Antibody variants against a helical surface of a cytosolic protein

The target was a cytosolic protein with this sequence: MAKRINNQSIVGDILNQIIKTNKLESGLNQVSVIDAWKNLMGNGVNNYTRSVSLRNNILYVELTSSVLREELSYGKDKIIKMINEELGKEVVKDVVLR

The starting design was an antibody Fv: VH: EVQLVQSGAEVKKPGASVKVSCKASGYTFTHYTYHWVRQAPGQGLEWIGGINPDFGHTFYRRKFQGRVTMTADTSTSTVYMELSSLRSEDTAVYYCARAEIFYFTLDYWGQGTLVTVSS VL: DVQVTQSPSSLSASVGDRVTITCRSSESLLDENGKNFLSWYLHKPGKAPQLLIYEASNRASGVPDRFSGSGSGTDFTLTISSLQPEDFATYYCQQGLKLPLTFGQGTKVEIK

Folding the sequences together gives this model.
């Protein structure tokens, strides 16, 4: 006789679905942040941006110009504000320029 | 159409201040830095300093540090340069120019503003 | 400060002549990305300076093909292959790698 699936098995399936949804939402946030960076920064900055990624609400930006990296460091708070306003939610809490 | 339009000519006495404006149009104002360059009579081009209007970051040539103030108004897409304690050697045409977010190349220039300092 | 020095300070030429102007920098203008931060400008009295060449060799938008730039590191050349009447002006090189931005002393190209 097949065992009855109990409430703990249903809770396990719900937890797995919640974890999967959160991973998909995190992936969608990363794509949205990359697009926001491209839209907000203009050609000069984007031409020297090697990569943009989001991890644990920290925006990581890899730049190929030391002069650009120094200039953007004066505007980290503005960058956070601009990205979050473009997304309409508080996704980015800090920026690291590499 | 990219345009930088500067305020008109000024005549000043030694010790006074002058404030020159530069209004940008035809592009996204905050994607660029703005620089001021002057040419005294019979002389070459001399960079004075610049501003990143998005962050308010200013950078001045050392010889002007303490006499120059650069500001930006993003709501009107206008940058300003104020030069104080004027002397006769400050007589020059003052140009504004833009560079893509950093200060490498000055691709568009304003028409220039003549500032004359005479006693 | 990075200094840039032009040669010659002036020259006389006729319409149709090939003109070369050199610019030498006290430091290399080559950045970590292999780009040379050297620009060339044309300046006529009563007019704003006009960008001709950026990154040593790229013509700015609307600049005629007769203008070309070359060089790398510390030594750069602006060439006008066939001088036209509108090309009589003062030419400046400018380094954009480090603050303060600095210009060469200028080269006046005059009618012979």
């Amino acid at each position: 006789m097949a065992k009855r699936i109990n409430n703990q098995s249903i809770v396990g399936d719900i937890l797995n679905q919640i974890i999967k949804t959160n991973k998909l939402e995190s992936g969608l946030n990363q794509v949205s942040v990359i697009d926001a960076w491209k839209n907000l920064m203009g050609n000069g900055v984007n031409n020297y941006t090697r990569s943009v990624s989001l991890r644990n609400n920290i925006l990581y930006v890899e730049l190929t110009s030391s002069v650009l990296r120094e200039e953007l460091s004066y505007g980290k708070d503005k960058i956070i504000k601009m990205i979050n306003e473009e997304l309409g939610k508080e996704v980015v809490k800090d920026v690291v320029l590499r | 159409e990219v345009q930088l339009v500067q305020s008109g000519a000024e005549v000043k006495k030694p010790g006074a201040s002058v404030k020159v404006s530069c209004k940008a149009s035809g592009y996204t104002f905050t994607h660029y830095t703005y620089h001021w360059v002057r040419q005294a009579p019979g002389q070459g081009l001399e960079w004075i300093g610049g501003i990143n209007p998005d962050f308010g970051h200013t950078f001045y040539r050392r010889k002007f540090q303490g006499r120059v103030t650069m500001t930006a108004d993003t709501s009107t897409s206008t940058v300003y340069m104020e030069l104080s304690s004027l002397r006769s050697e400050d007589t020059a045409v003052y140009y504004c120019a833009r560079a893509e977010i950093f200060y490498f190349t000055l691709d568009y220039w304003g028409q220039g503003t003549l500032v004359t300092v005479s006693s | 400060d990075v200094q840039v020095t032009q040669s010659p300070s002036s020259l006389s030429a006729s319409v149709g002549d090939r003109v070369t102007i050199t610019c030498r920098s006290s430091e290399s203008l080559l950045d970590e990305n292999g780009k040379n931060f050297l620009s060339w400008y044309l300046h006529k009295p009563g007019k704003a300076p006009q960008l001709l060449i950026y990154e040593a060799s790229n013509r700015a938008s609307g600049v005629p093909d007769r203008f070309s730039g070359s060089g790398s590191g510390t030594d750069f050349t602006l060439t006008i292959s066939s001088l036209q009447p509108e090309d009589f002006a003062t030419y400046y090189c400018q380094q954009g790698l480090k603050l303060p931005l600095t210009f060469g002393q200028g080269t006046k190209v005059e009618i012979k």

Numbering runs sequentially along each chain, without an antibody scheme. Binder residues carry VH or VL, and unprefixed residues belong to the target. Every structure here was predicted, and every outcome rests on scoring those models rather than on measurement.

The site was mostly helical. In CDR-H2, VH N52 and VH H57 hydrogen-bonded to E71, VH D54 formed a salt bridge with K78, and VH F55 lay against L72, Y74, G75 and K78. CDR-H3 covered a largely nonpolar patch of G44, V45, Y48, V67 and L68. VH H31 in CDR-H1 bonded to the L40 backbone, while VL E32 and VL N33 in CDR-L1 bonded to S66 and T64, respectively. This was the initial working design, and each round was built on and compared with the best design so far.

Round 1 tried VH N52H + VL K35T, and predicted affinity fell sharply. The asparagine had bonded to E71, whereas the CDR-L1 lysine only grazed Y48. The variant could not be placed reliably on the target. A larger ring fitting poorly beside E71 is a plausible cause, but the two edits were not separated.

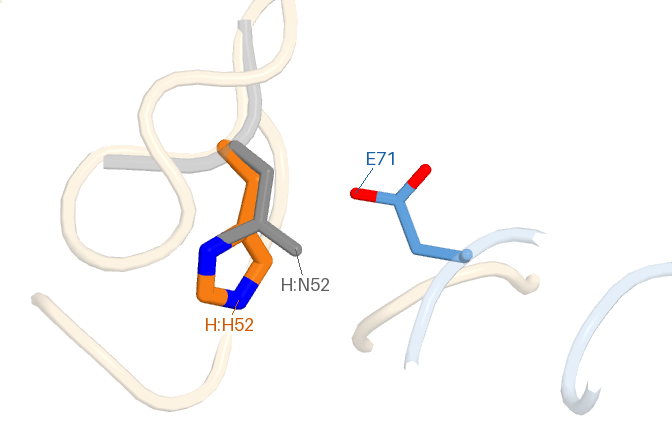
VH N52H beside E71, with the variant laid onto the earlier pose, the old side chain gray, the new one orange and the target blue. Dashes in these pictures mark polar contacts in a single prediction; the discussion ignores those that don't recur across predictions.

In round 2, VH F55V alone ranked far lower. The phenylalanine had spanned L72, Y74, G75 and K78, and with valine the model found no convincing binding mode. In this background, the smaller side chain probably left CDR-H2 with too little nonpolar contact.

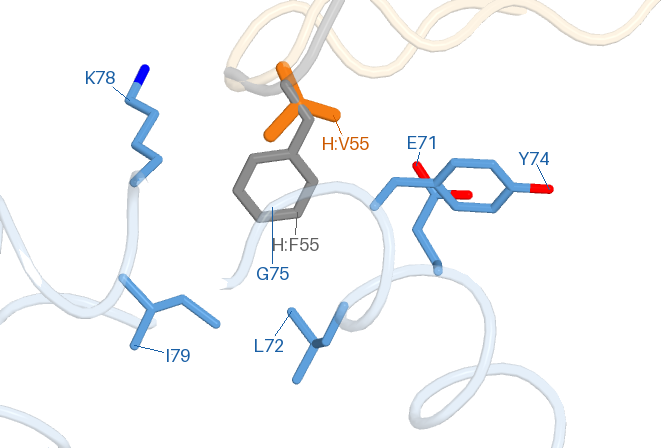
VH F55V among E71, L72, Y74, G75, K78 and I79.

Round 3, VH D54L + VL N33D, left predicted binding essentially unchanged. The leucine gave up the K78 salt bridge but reached L40 and M82, and its backbone bonded to K78. VL D33 lost the asparagine's bond to the T64 backbone. Gains and losses may have cancelled, and the pair was not kept.

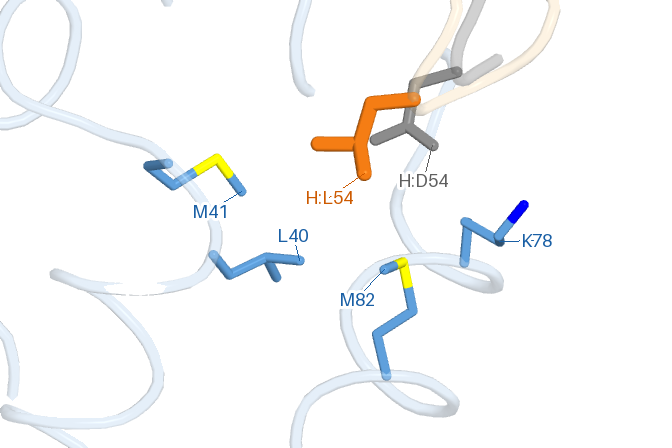
VH D54L with L40, M41, K78 and M82.

With VH H57R + VH F104A, round 4 was predicted to bind worse. The histidine had bonded to E71 and rested on Y74, and the CDR-H3 phenylalanine had covered V67. Alanine would offer V67 much less surface, but with no trustworthy pose the loss could not be assigned to either edit.

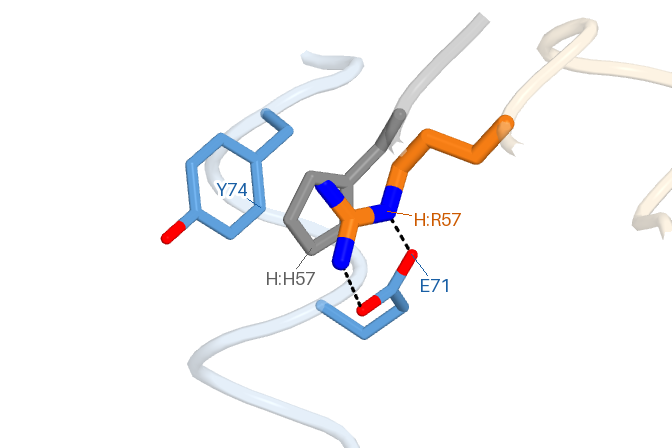
VH H57R beside E71 and Y74.

Round 5 made VL N33L, which was far inferior by the score. The asparagine had touched T64 and bonded to its backbone. Leucine is similar in size but its side chain cannot hydrogen-bond, so polarity may matter at this loop, although the variant's placement was too uncertain to check.

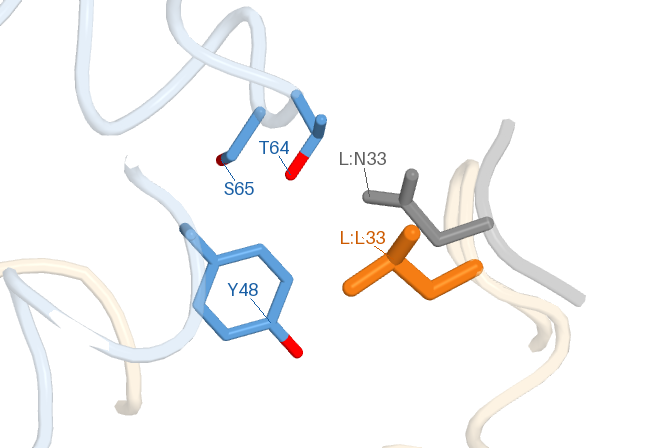
VL N33L near Y48, T64 and S65.

VH H31A + VH F55P, in round 6, greatly reduced predicted binding. The pair removed both the histidine lying along L40, M41 and G42 and the aromatic ring of CDR-H2, and no dependable complex emerged. Proline could also have distorted the loop. The starting sequence remained the working design.

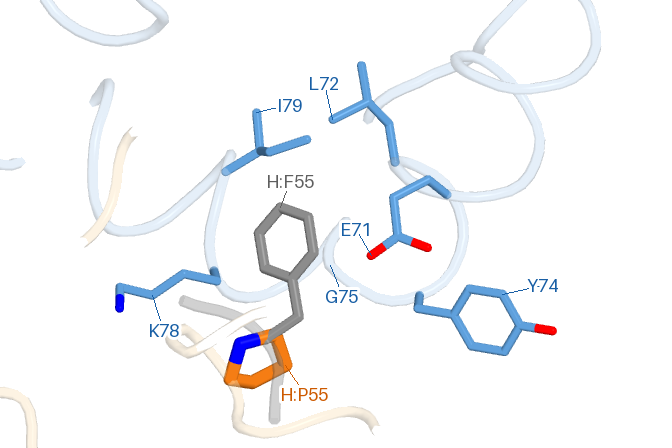
VH F55P, laid onto the earlier pose, with E71, L72, Y74, G75, K78 and I79.

Round 7 introduced VH Y103P, and predicted affinity rose. The tyrosine had only brushed V67, while the proline sat against Y48. Elsewhere in CDR-H3, VH E100 gained a bond to the G44 backbone and VH I101 reached E71. Proline restricts the backbone and may have held the loop in a shape that suited this patch. The edit entered the working design.

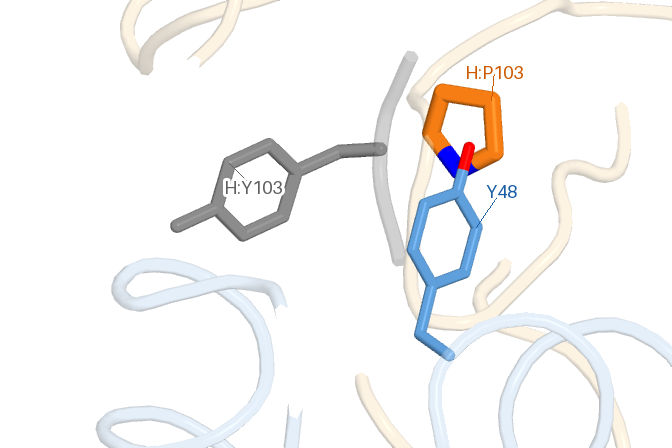
VH Y103P beside Y48, with the old binder laid onto the new pose.

In round 8, VH H31Y + VL E32L ranked lower. The tyrosine merely skimmed N39 and L40, losing the histidine's bond to the L40 backbone. The leucine made only a glancing contact with T64, where glutamate had bonded to both the side chain and backbone of S66. Each edit cost a polar attachment, and either could explain the drop.

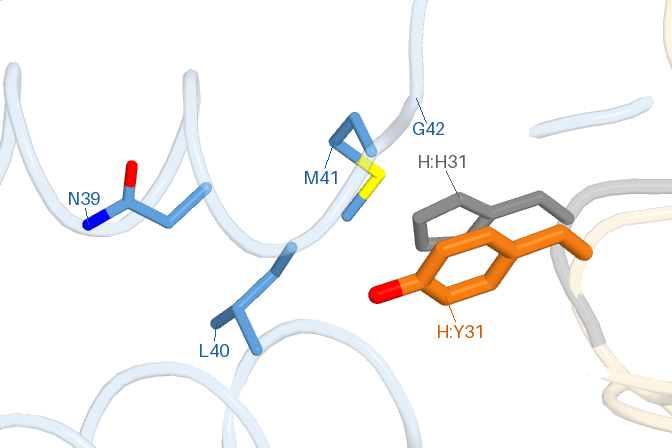
VH H31Y with N39, L40, M41 and G42.

Round 9 tested VH H57R by itself, and predicted binding was reduced. Arginine kept the Y74 contact and made a salt bridge to E71, which looks attractive in isolation. However, VH N52 lost its hydrogen bond to E71, and VH F55 and VH I101 lost their packing there. The longer side chain seems to have disturbed the arrangement around that glutamate.

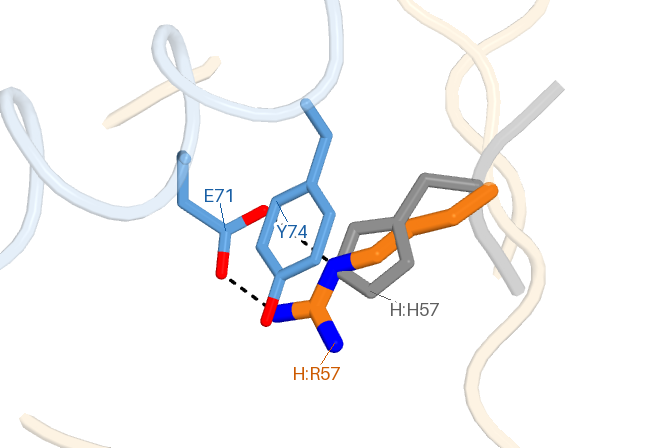
VH H57R with E71 and Y74.

Round 10 combined VH H31D + VH H57R and was predicted to bind far worse. Both histidines had supplied hydrogen bonds, to the L40 backbone and to E71, and the variant had no well-defined pose. The fall exceeded that for arginine alone, suggesting an added cost from aspartate, whose charged side chain cannot donate a bond to a backbone carbonyl.

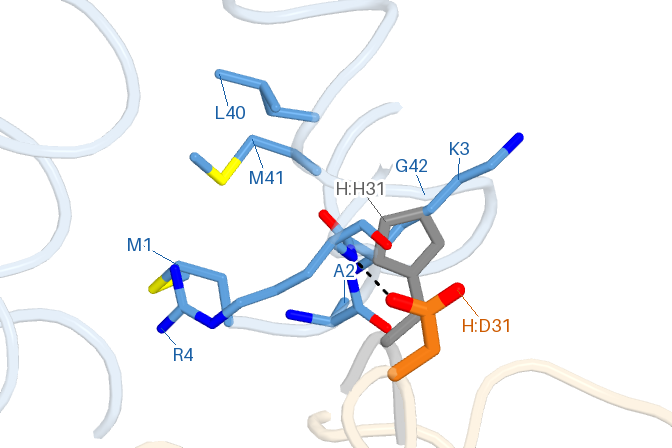
VH H31D with L40, M41, G42 and the target's N-terminal residues M1 to R4.

VH G56D + VL F37L, in round 11, was superior by the score. The edited residues explained little: VH position 56 in CDR-H2 had no stable contact before or after, and VL position 37 in CDR-L1 stayed at the fringe of Y48. Nearby, VL D31 gained packing and a hydrogen bond with Y48, and VL E32 reached T64, while some VH packing was lost. The benefit may have been indirect. Both edits were carried forward.

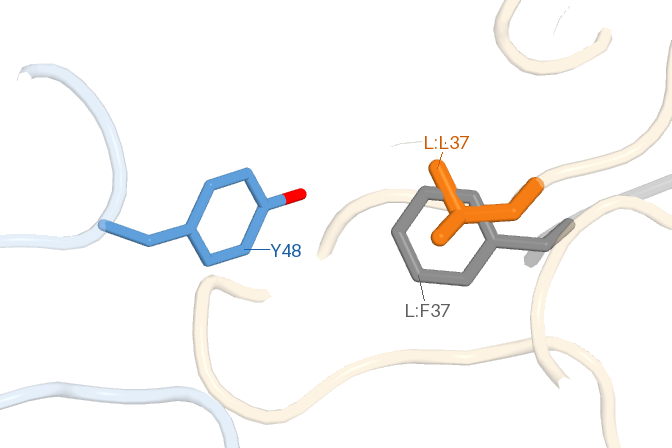
VL F37L beside Y48.

Predicted affinity fell in round 12, with VH F104Y + VL D31I. The tyrosine still covered V67, and the isoleucine still touched Y48 but could not hydrogen-bond to it. VL E32 also exchanged its bonds to the S65 and S66 backbone for a salt bridge with R50. The altered CDR-L1 bonding is a likely cause, though the VH edit may have contributed.

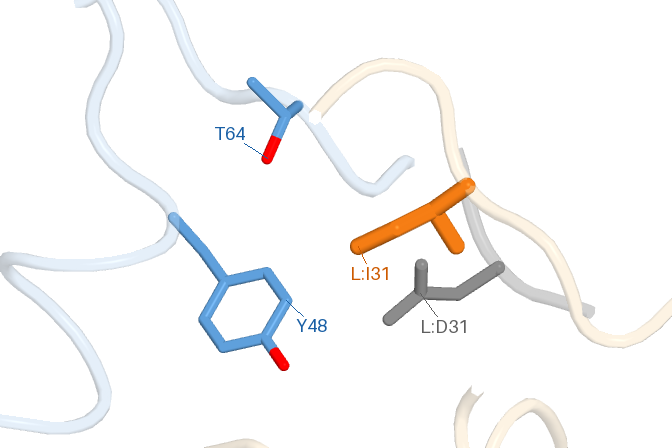
VL D31I near Y48 and T64.

Round 13, VH H31Y + VL N33W, ranked far lower. The tyrosine kept no lasting contact in place of the bond to L40. In the working design, VL N33 bonded to T64 and the N47 backbone and lay against Y48, whereas tryptophan only leaned on T64. Larger rings apparently did not make up for the missing hydrogen bonds.

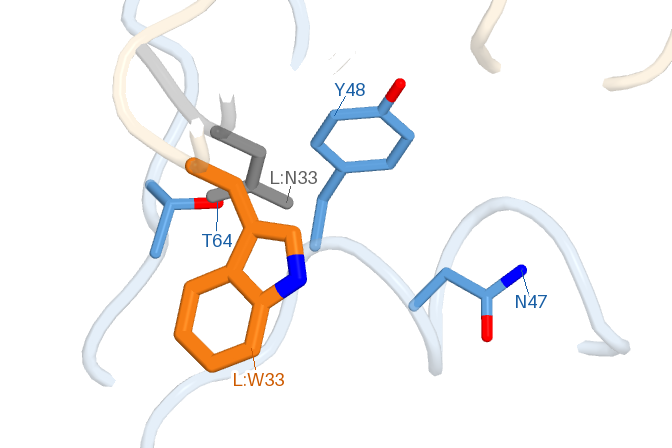
VL N33W among N47, Y48 and T64.

In round 14, VL D31K + VL E32N was inferior by the score. The lysine lost the hydrogen bond to Y48, though it still packed there and found S65 and the T64 backbone. The shorter asparagine dropped the glutamate's bonds to the S65 and S66 backbone, and VL N33 lost its bond to T64. The new contacts seemed a poor exchange for those of the acidic pair.

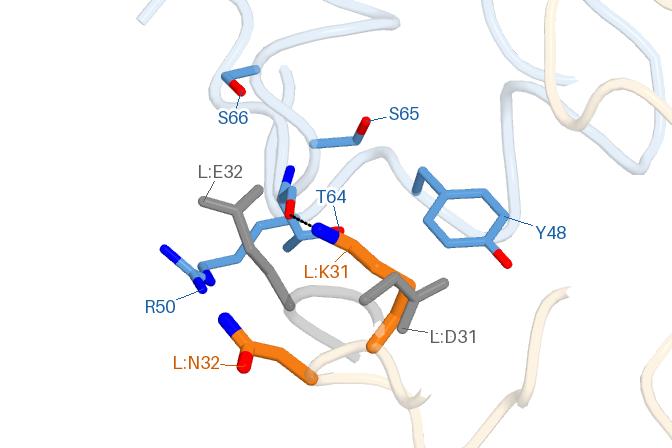
VL D31K + VL E32N with Y48, R50, T64, S65 and S66.

Round 15 joined VH D54L + VH F55V and was predicted to bind better. By then VH D54 scarcely reached K78, so there was little to lose, and leucine settled against L40, M41 and M82. Valine retained L72, Y74, G75 and I79, and VH H31 gained contacts with N39, M41 and G42, although CDR-L1 gave up some of its own. Valine had fared very badly alone in round 2, so the neighbouring leucine may have supplied the missing nonpolar surface, but the edits kept in between could also have mattered. The pair was retained.

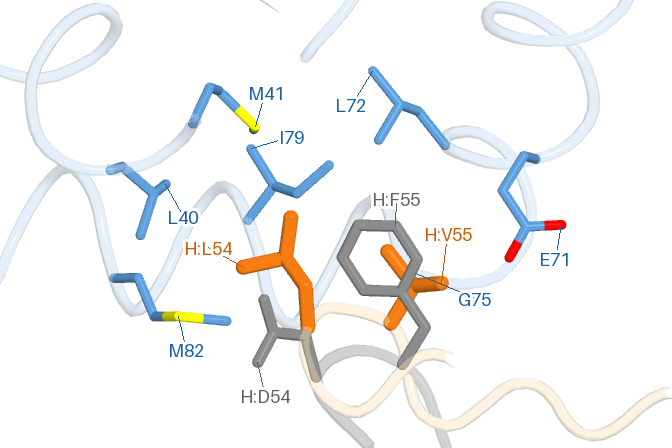
VH D54L + VH F55V with L40, M41, E71, L72, G75, I79 and M82.

The best design overall carried VH D54L + VH F55V + VH G56D + VH Y103P + VL F37L. It ranked far higher than the start, and its interface was predicted with confidence.

Its sequence was: VH: EVQLVQSGAEVKKPGASVKVSCKASGYTFTHYTYHWVRQAPGQGLEWIGGINPLVDHTFYRRKFQGRVTMTADTSTSTVYMELSSLRSEDTAVYYCARAEIFPFTLDYWGQGTLVTVSS VL: DVQVTQSPSSLSASVGDRVTITCRSSESLLDENGKNLLSWYLHKPGKAPQLLIYEASNRASGVPDRFSGSGSGTDFTLTISSLQPEDFATYYCQQGLKLPLTFGQGTKVEIK

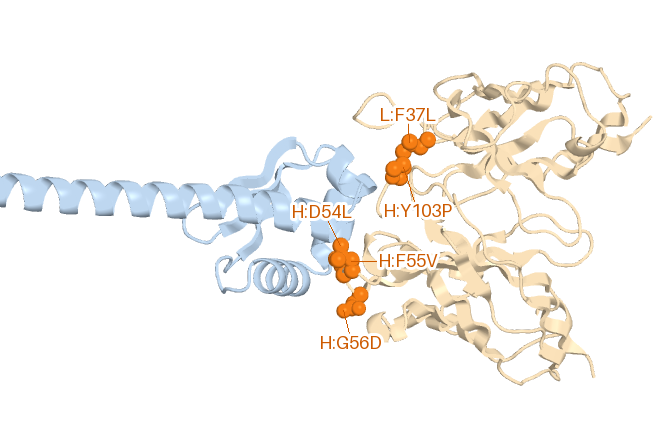
The whole final complex, with the target pale blue, the binder pale orange and side chains that differ from the start as orange spheres.

Against this target, the predictions favor nonpolar packing on the helices together with well-placed hydrogen bonds. In CDR-H2, that means VH L54 on L40, M41 and M82, paired with VH V55 on L72, Y74, G75 and I79. The acidic VH D56 formed a salt bridge with K78 in the final model, though its contribution was never isolated. In CDR-H3, hydrophobic VH I101, VH F102 and VH F104 cover V45, Y48, V67 and L68, and proline is preferred to tyrosine at VH position 103.

The favored polar residues are VH N52 and VH H57 around E71, VH H31 against the backbone of N39 and L40, and VL E32 and VL N33 along T64 to S66, with VL D31 kept beside them. The models argue against arginine at VH position 57 and against shrinking VH position 55 on its own. They also disfavor trading the hydrogen-bonding residues of CDR-H1 and CDR-L1 for greasy or bulky ones, although most of that evidence came from paired edits. A new salt bridge is not expected to help if it displaces hydrogen bonds already in place.